Mutations in a nanobody designed against bacterial HPr

Target, the phosphocarrier protein HPr: MIRKKFVINAKYGVHLRPAVRIYEAIKDSRSKVEIKKDDNVVDARSTLGIITLNILPGDTIEIIVNGPDEQEVIERLTNLIEYQRLGEEDDN

Starting nanobody: QVQLQESGGGLVQAGGSLRLSCAASGSTSSIIGMGWYRQAPGKQREFVAISEGGGTAYAGSVKGRFTISRDNAKNTVYLQMNSLEPEDTAVYYCNVGTYYRDYWGQGTQVTVSA

The predicted pose of the binder on its target:
């Protein structure tokens, strides 16, 4: 099990397209992936679930990965969130 | 490219209703979801409602009062807003997602007076 916190820096937080990018980064993984904000936890394979967290710029989330490929999953999510900024075009 | 045209905003007294529309045109075949966000003065843009695949979701503050619906033949999403409160005052933005990018409308003002 890996737990990692992220500060979200995308201009409009995690709306539809960022939620889809998160899903696509993990959809073929054999690990369970959850996203936590405050007291709310959602399945990262649910784009509607991710959106209902209402993740805004500056929010801290925790991603919880548990499974056989958990290290690869967390590395992929770290690159997506911290390096690619969830693919935000307005900041590029 | 996708172009968005929002309409339906305005001034209404508390307890009133408005219906927002957002029509998408252009390269619409790759649209995977359509939704609504809002931004009140001095606040960040926040989630209101989304229609994606066969499902819908709502922010807790609007659940039971707002209803999202889609007409896929027209590539149009609607937001029916009932029992409006002054706290619902904001610019409402249509958000449309494709595999390739996000699109945002210009926004429509909703003002709810006490």
């Amino acid at each position: 099990m890996i737990r990692k916190k992220f500060v979200i820096n995308a201009k409009y937080g995690v709306h539809l397209r960022p939620a889809v990018r998160i899903y696509e980064a993990i959809k073929d993984s054999r690990s369970k992936v959850e996203i936590k904000k405050d007291d709310n936890v959602v399945d990262a394979r649910s784009t509607l679930g991710i959106i209902t967290l209402n993740i805004l710029p500056g929010d801290t989330i925790e991603i919880i990965v548990n499974g056989p490929d958990e290290q690869e999953v967390i590395e992929r999510l770290t690159n997506l969130i911290e390096y690619q900024r969830l693919g935000e075009e307005d900041d590029n | 490219q996708v172009q968005l045209q929002e309409s339906g905003g305005g001034l209404v007294q508390a307890g009133g209703s408005l219906r927002l529309s957002c029509a998408a045109s252009g390269s619409t075949s790759s649209i995977i979801g359509m939704g609504w966000y809002r931004q009140a003065p001095g606040k960040q843009r926040e989630f209101v409602a989304i229609s994606e695949g066969g499902g819908t979701a709502y922010a807790g503050s609007v659940k039971g009062r707002f209803t999202i619906s889609r007409d896929n033949a027209k590539n149009t999403v609607y937001l029916q807003m009932n029992s409006l409160e002054p706290e619902d005052t904001a610019v409402y933005y249509c958000n449309v997602g494709t595999y390739y990018r996000d699109y945002w409308g210009q926004g429509t003002q909703v003002t709810v007076s006490a």

The site comprised helical HPr residues, including L16, R17, V20, E24, T47, L48, I51 and T52, bordered by the loop residues Y12, H15, N54 and P57. The nanobody framework lay against these loops, CDR2 against the hydrophobic patch around L16 and L48, and CDR3 against H15, R17 and E24. Numbering is sequential along each chain, and mutations always refer to the nanobody. All structures and outcomes were computed, and none was confirmed by experiment. Each mutant was compared with the reference, the best design up to that point.

The first mutant, R101→G, removed a CDR3 arginine that only grazed HPr R17 and E89. Carrying it, the nanobody was probably a stronger binder, and it became the reference. The glycine touched little, but nanobody T98 gained a backbone hydrogen bond to HPr R17, while D102 packed on HPr D91 and F47 on HPr N54. Removing a bulky positive side chain beside the target's arginine may have let the loop settle.

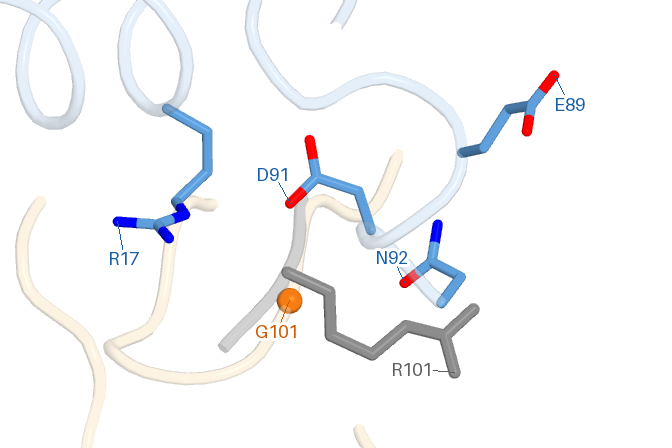
R101→G near HPr R17, E89, D91 and N92, with the old side chain in gray, the new one in orange and target residues in blue. Here and below, any dashes link polar atoms that lie close in one sampled model; the description keeps to bonds found in a majority of the models.

Y103→G replaced a CDR3 tyrosine that packed on N92, the C-terminal residue of HPr. It appeared highly detrimental to binding in the model and was discarded. The glycine made no stable contact, and neighbouring D102 lost its packing on HPr D91, suggesting that the ring helped hold the target's tail against CDR3.

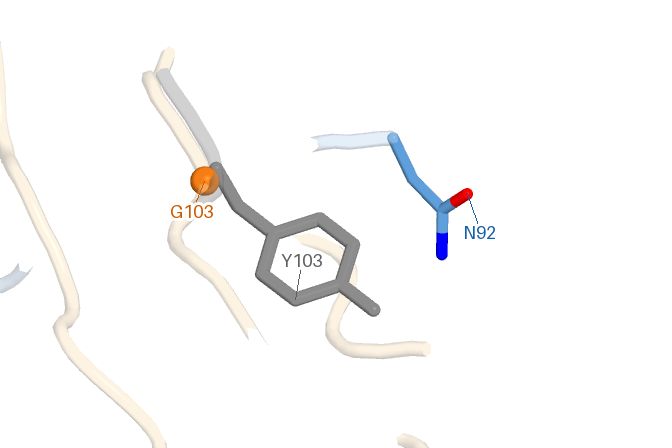
Y103→G beside HPr N92.

Y58→M altered a CDR2 residue with no persistent target contact. The modelled interface was about as stable as before, and the reference was kept. Methionine did not engage HPr either, which likely explained the indifference.

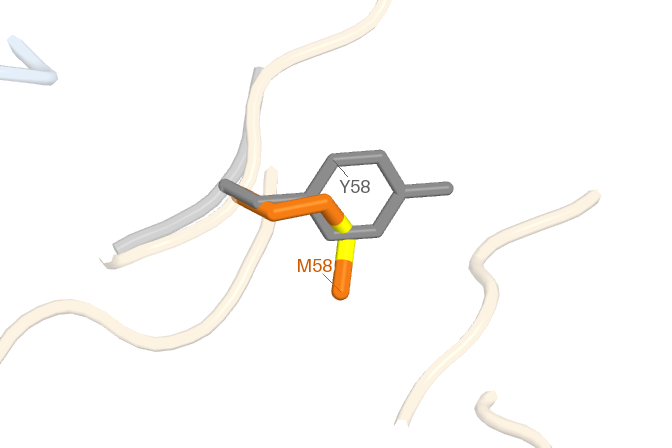
Y58→M, with no target residue close enough to be drawn.

Y103→A exchanged the ring lying on HPr N92 for a methyl group. It was predicted to be detrimental to binding and was not kept. The N92 contact and the packing of D102 on HPr D91 again disappeared. Alanine was probably too short to stand in for the ring, though it may have restrained the backbone better than glycine.

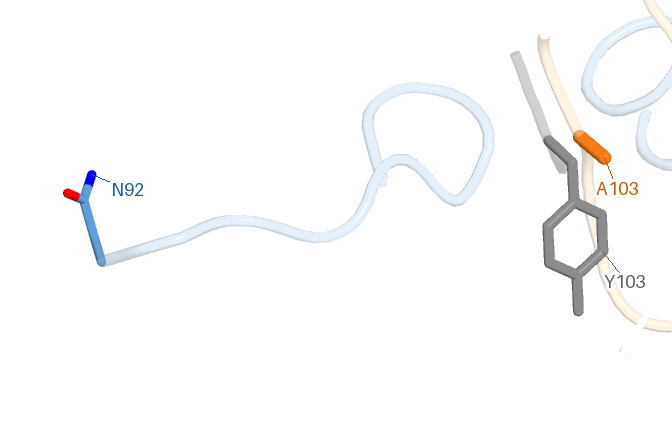
Y103→A beside HPr N92.

Y99→L and G101→T were combined in CDR3, where the tyrosine brushed HPr R17 and E24 and the glycine brushed R17, D91 and N92. With both, the nanobody was probably a far weaker binder, so the reference stood. Leucine packed on HPr E24 and threonine touched little, while the T98 bond to HPr R17 and the D102 packing on HPr D91 were lost. The loop may have shifted, but neither mutation could be singled out.

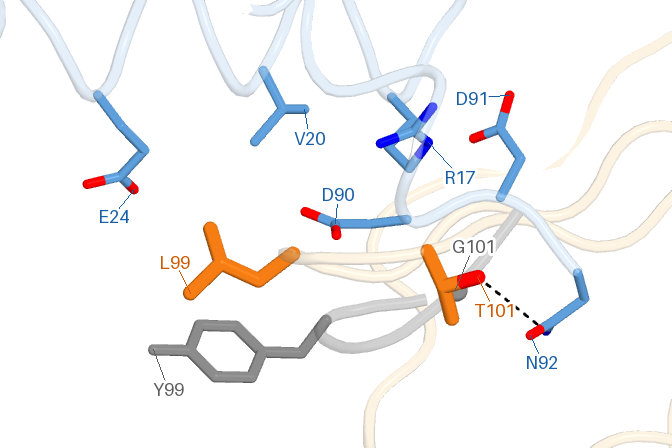
Y99→L and G101→T with HPr R17, V20, E24, D90, D91 and N92.

I32→E in CDR1 was paired with E52→F in CDR2. The isoleucine had lightly touched HPr L16, R17 and V20, and the glutamate had packed on L16 and hydrogen-bonded to T47. The pair appeared beneficial to predicted binding, and this mutant became the reference. E32 formed a salt bridge with HPr R17, although near the like-charged E24, and F52 packed on HPr L16, V20, T47 and L48. An acid beside an arginine and a ring on a hydrophobic patch were both plausible gains, but their contributions were not separated.

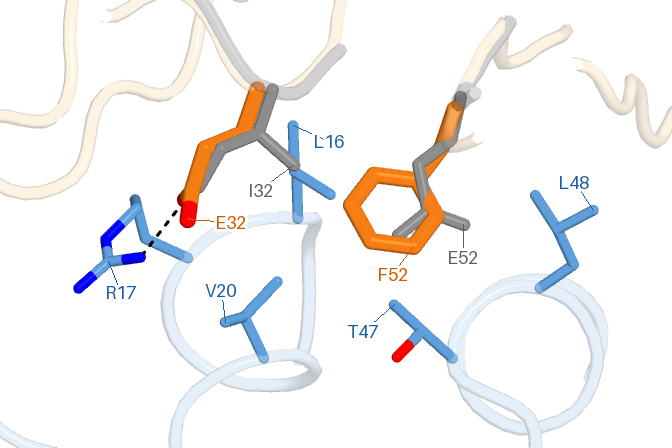
I32→E and E52→F with HPr L16, R17, V20, T47 and L48.

G55→S added a small side chain in CDR2 where glycine just reached HPr L48. The predicted interface was about as stable as before, and the mutation was not adopted. Serine touched L48 just as lightly, apparently fitting without adding anything.

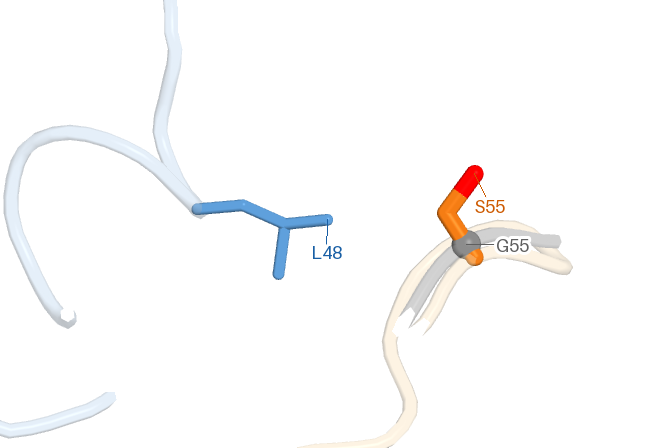
G55→S near HPr L48.

N95→Q lengthened a residue at the base of CDR3 that grazed HPr H15 and L16. It was predicted to be strongly detrimental to binding and was dropped. Glutamine remained in marginal contact. Nanobody D102 gained a hydrogen bond to the HPr R17 backbone but stopped packing on D91, and nanobody I50 came off HPr L48. The extra length may have disturbed how the surfaces seated.

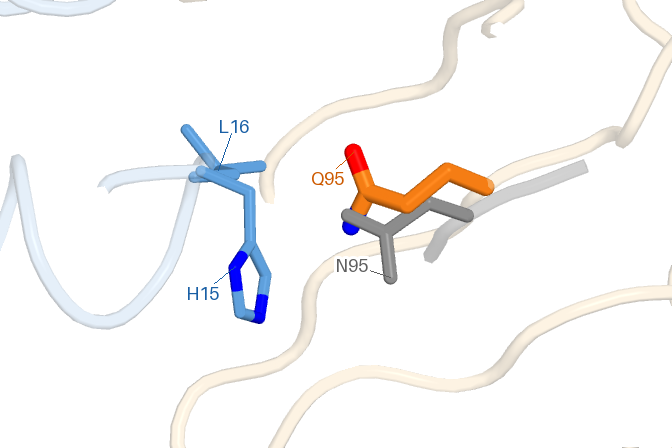
N95→Q near HPr H15 and L16.

G101→S changed the glycine lying loosely against HPr R17, D91 and N92. Carrying it, the nanobody was probably no different a binder from the reference, which was retained. Serine only brushed R17. Nanobody Y99 gained packing on HPr V20 and R21 and a backbone hydrogen bond to R21, whereas the E32 salt bridge and the F52 contact with HPr L48 were lost. These changes may have cancelled.

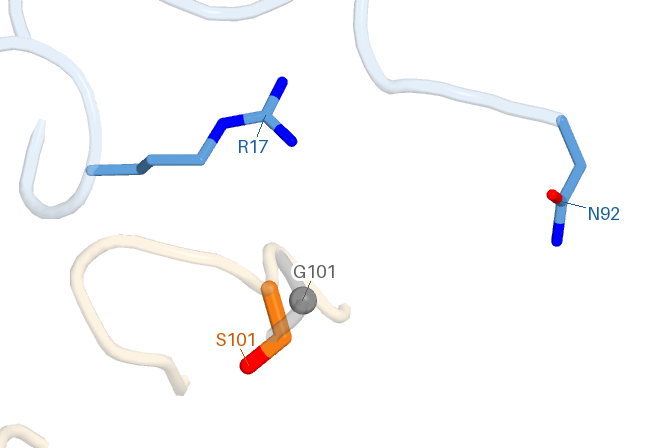
G101→S near HPr R17 and N92.

Y103→E put an acid in place of the tyrosine packed on HPr N92. It appeared detrimental to modelled binding and was rejected. Glutamate found no lasting contact, perhaps because it lacked a flat packing face and the target's tail was itself acidic.

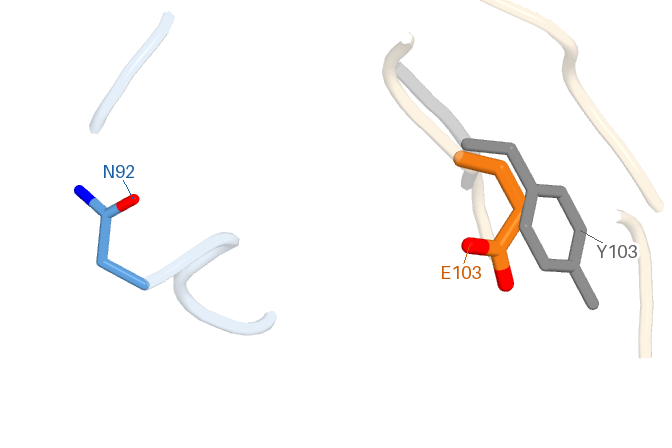
Y103→E beside HPr N92.

G55→I and Y103→S together replaced the glycine skimming HPr L48 and the tyrosine resting on HPr N92. The modelled interface was far less stable, and neither was kept. Isoleucine packed on L48, serine scarcely reached N92, and nanobody F47 lost its packing on HPr N54. The earlier substitutions made loss of the tyrosine a likely contributor, although the isoleucine's effect was unknown.

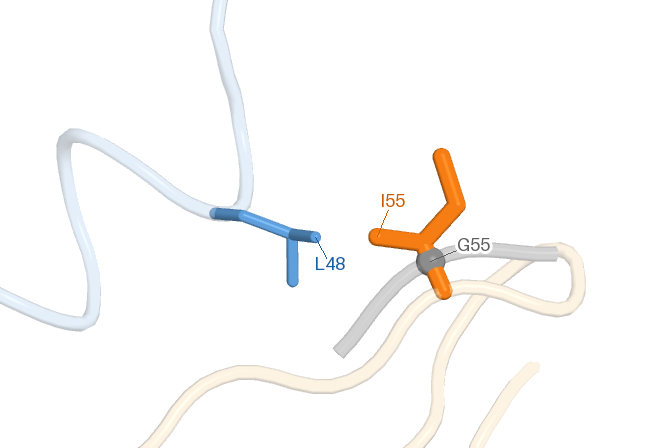
G55→I, one of the paired mutations, beside HPr L48.

G33→A in CDR1 and A57→N in CDR2 enlarged a glycine that grazed HPr L16 and an alanine that packed on HPr L48. The pair was predicted to be severely detrimental to binding and was discarded. The complex could not be modelled with confidence, so no new contacts were assigned. Crowding at either position, or a polar amide against leucine, could have been responsible.

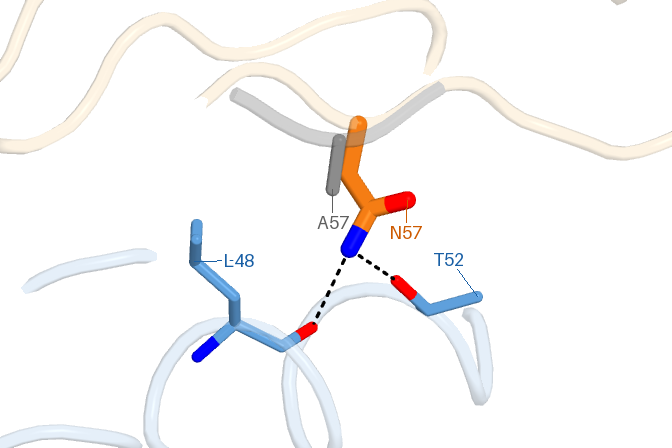
A57→N, one of the paired mutations, with HPr L48 and T52.

T56→R replaced a CDR2 threonine in faint contact with HPr L48. This mutant probably bound about as well as the reference and was not carried forward. Arginine touched L48 no more firmly, suggesting that the side chain lay mostly in solvent.

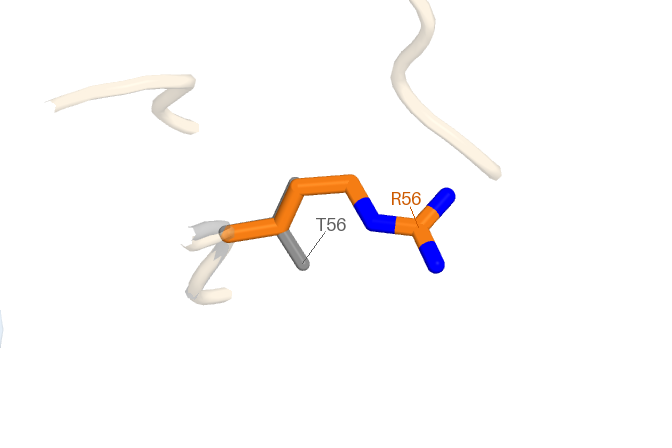
T56→R, with no target residue close enough to be drawn.

N95→Y introduced a ring where asparagine lightly met HPr H15 and L16. It appeared very detrimental to predicted binding, and the reference stood. Tyrosine packed on both residues, but nanobody I50 lost HPr L48, as it had with glutamine. A larger residue here seemed to gain any local contact at the expense of the wider fit.

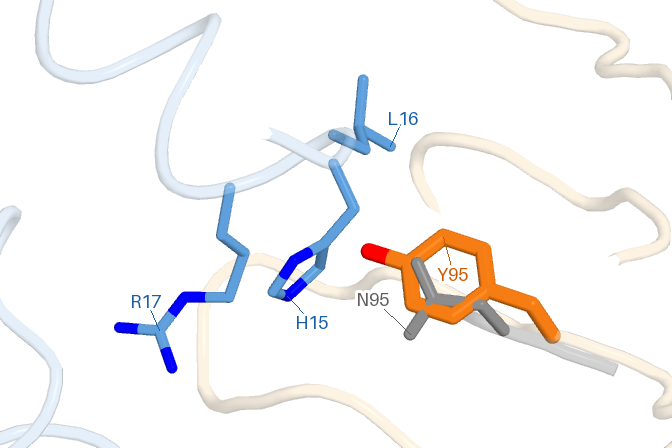
N95→Y with HPr H15, L16 and R17.

Y103→H substituted a smaller, more polar ring for the one on HPr N92. The predicted interface was less stable, and tyrosine was retained. Histidine held no consistent contact, so aromatic character alone was apparently insufficient.

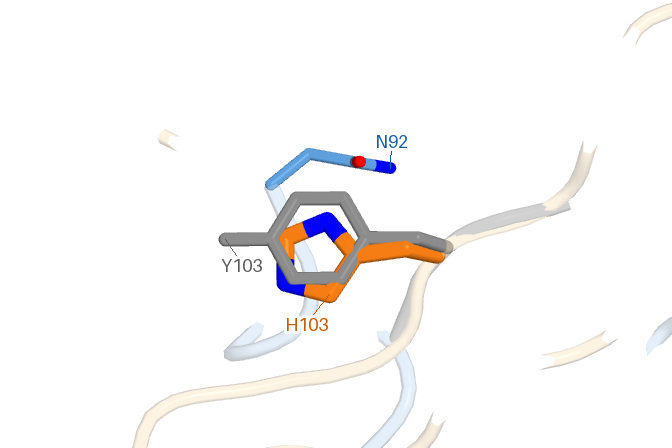
Y103→H beside HPr N92.

G97→A added a methyl group in CDR3 where glycine barely met HPr L16 and R17. It was predicted to be detrimental to binding and was set aside. Alanine packed on both, but the adjacent T98 lost its backbone hydrogen bond to HPr R17. Glycine probably allowed the loop a closer approach.

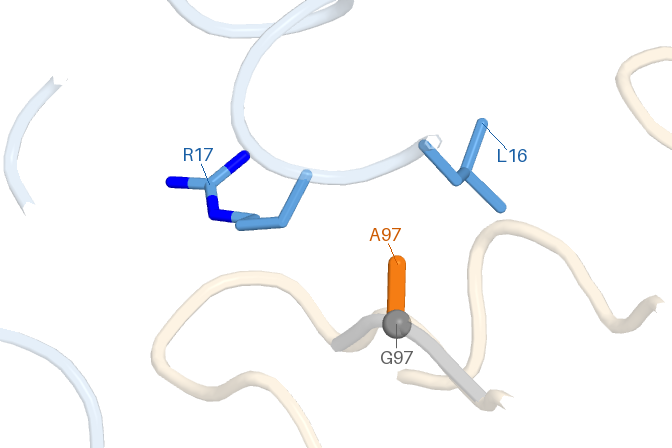
G97→A with HPr L16 and R17.

D102→H replaced a CDR3 aspartate that hydrogen-bonded to HPr H15, packed on H15, R17 and the like-charged D91, and made a backbone hydrogen bond to N92. Carrying it, the nanobody was probably a much weaker binder, and the mutation was rejected. No reliable binding geometry emerged. A compact acid likely suited the space between the target's histidine and arginine better than a ring did.

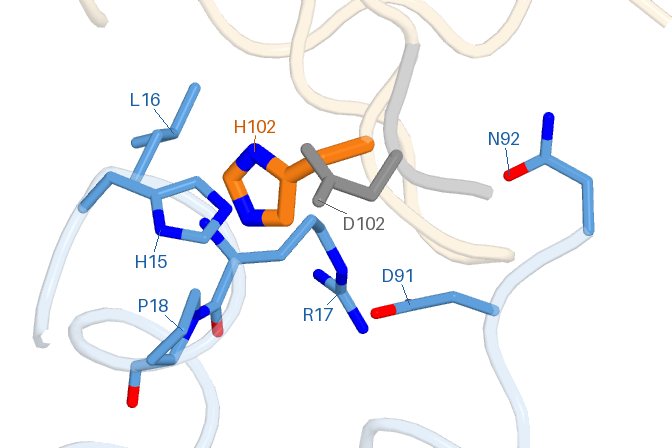
D102→H laid onto the reference pose, with HPr H15, L16, R17, P18, D91 and N92.

G97→D placed an acid at the glycine skimming HPr L16 and R17. It appeared strongly detrimental to binding in the model and was not kept. Aspartate packed on both and formed a salt bridge with R17, while nanobody F47 lost its packing on HPr N54. As with alanine, lack of room seemed to outweigh the added contacts.

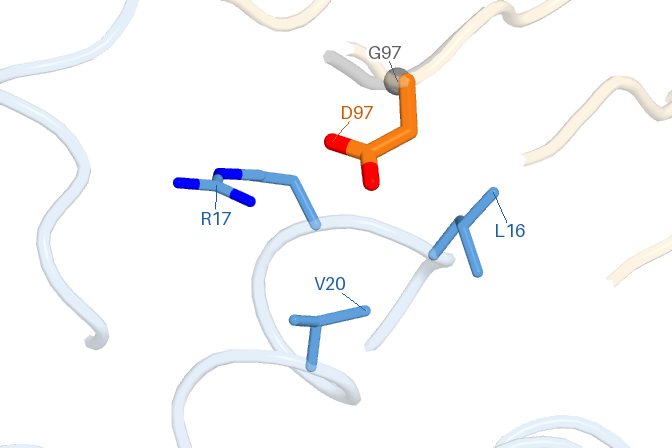
G97→D with HPr L16, R17 and V20.

T56→I in CDR2 and Y100→A in CDR3 changed residues that only brushed HPr L48 and D90, respectively. The modelled interface was about as stable as before, and the reference was unchanged. Both new residues remained marginal, though nanobody Q44 gained packing on HPr L56. Both positions were probably peripheral.

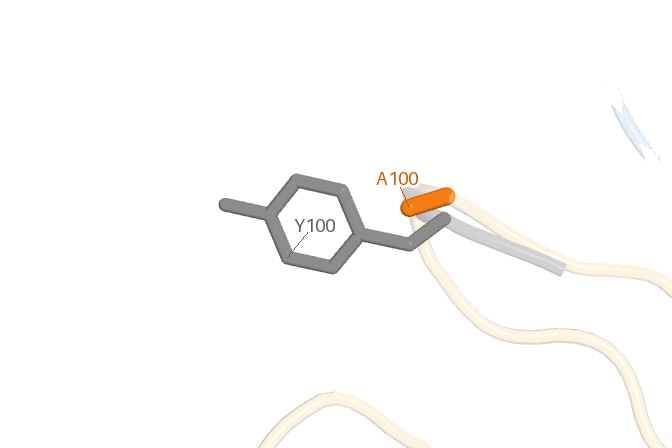
Y100→A, one of the paired mutations, with no target residue close enough to be drawn.

The best design carried R101→G, I32→E and E52→F. It was predicted to bind far better than the starting nanobody, with a confidently modelled interface.

Final nanobody: QVQLQESGGGLVQAGGSLRLSCAASGSTSSIEGMGWYRQAPGKQREFVAISFGGGTAYAGSVKGRFTISRDNAKNTVYLQMNSLEPEDTAVYYCNVGTYYGDYWGQGTQVTVSA

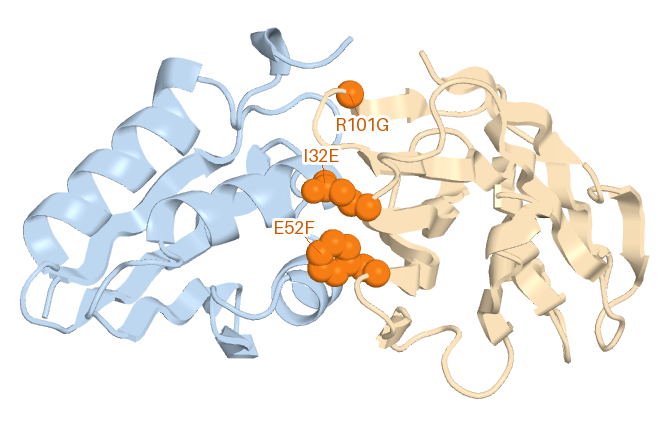
The final complex, with HPr in pale blue, the nanobody in pale orange and side chains that differ from the start as orange spheres.

Overall, the predictions favored a binder that covered the HPr patch of L16, V20, L48 and I51 with nonpolar side chains, here I50, F52 and A57, and engaged HPr R17 through the backbone of T98 and Y99. Phenylalanine at 52 and glutamate at 32 were favored as a pair. CDR3 did best with aspartate at 102 against HPr H15, tyrosine at 103 against HPr N92, and glycine or serine rather than arginine at 101. Framework residues Y37, Q44, R45, F47 and W104 completed the interface around HPr Y12, H15, I51, N54 and P57, but were never varied. Nanobody positions 56 and 58 tolerated the changes tried, and 55 accepted serine. The predictions argued against replacing D102 or Y103, enlarging G33 and A57 together, and adding bulk at N95 or G97, even when it brought new packing or a salt bridge.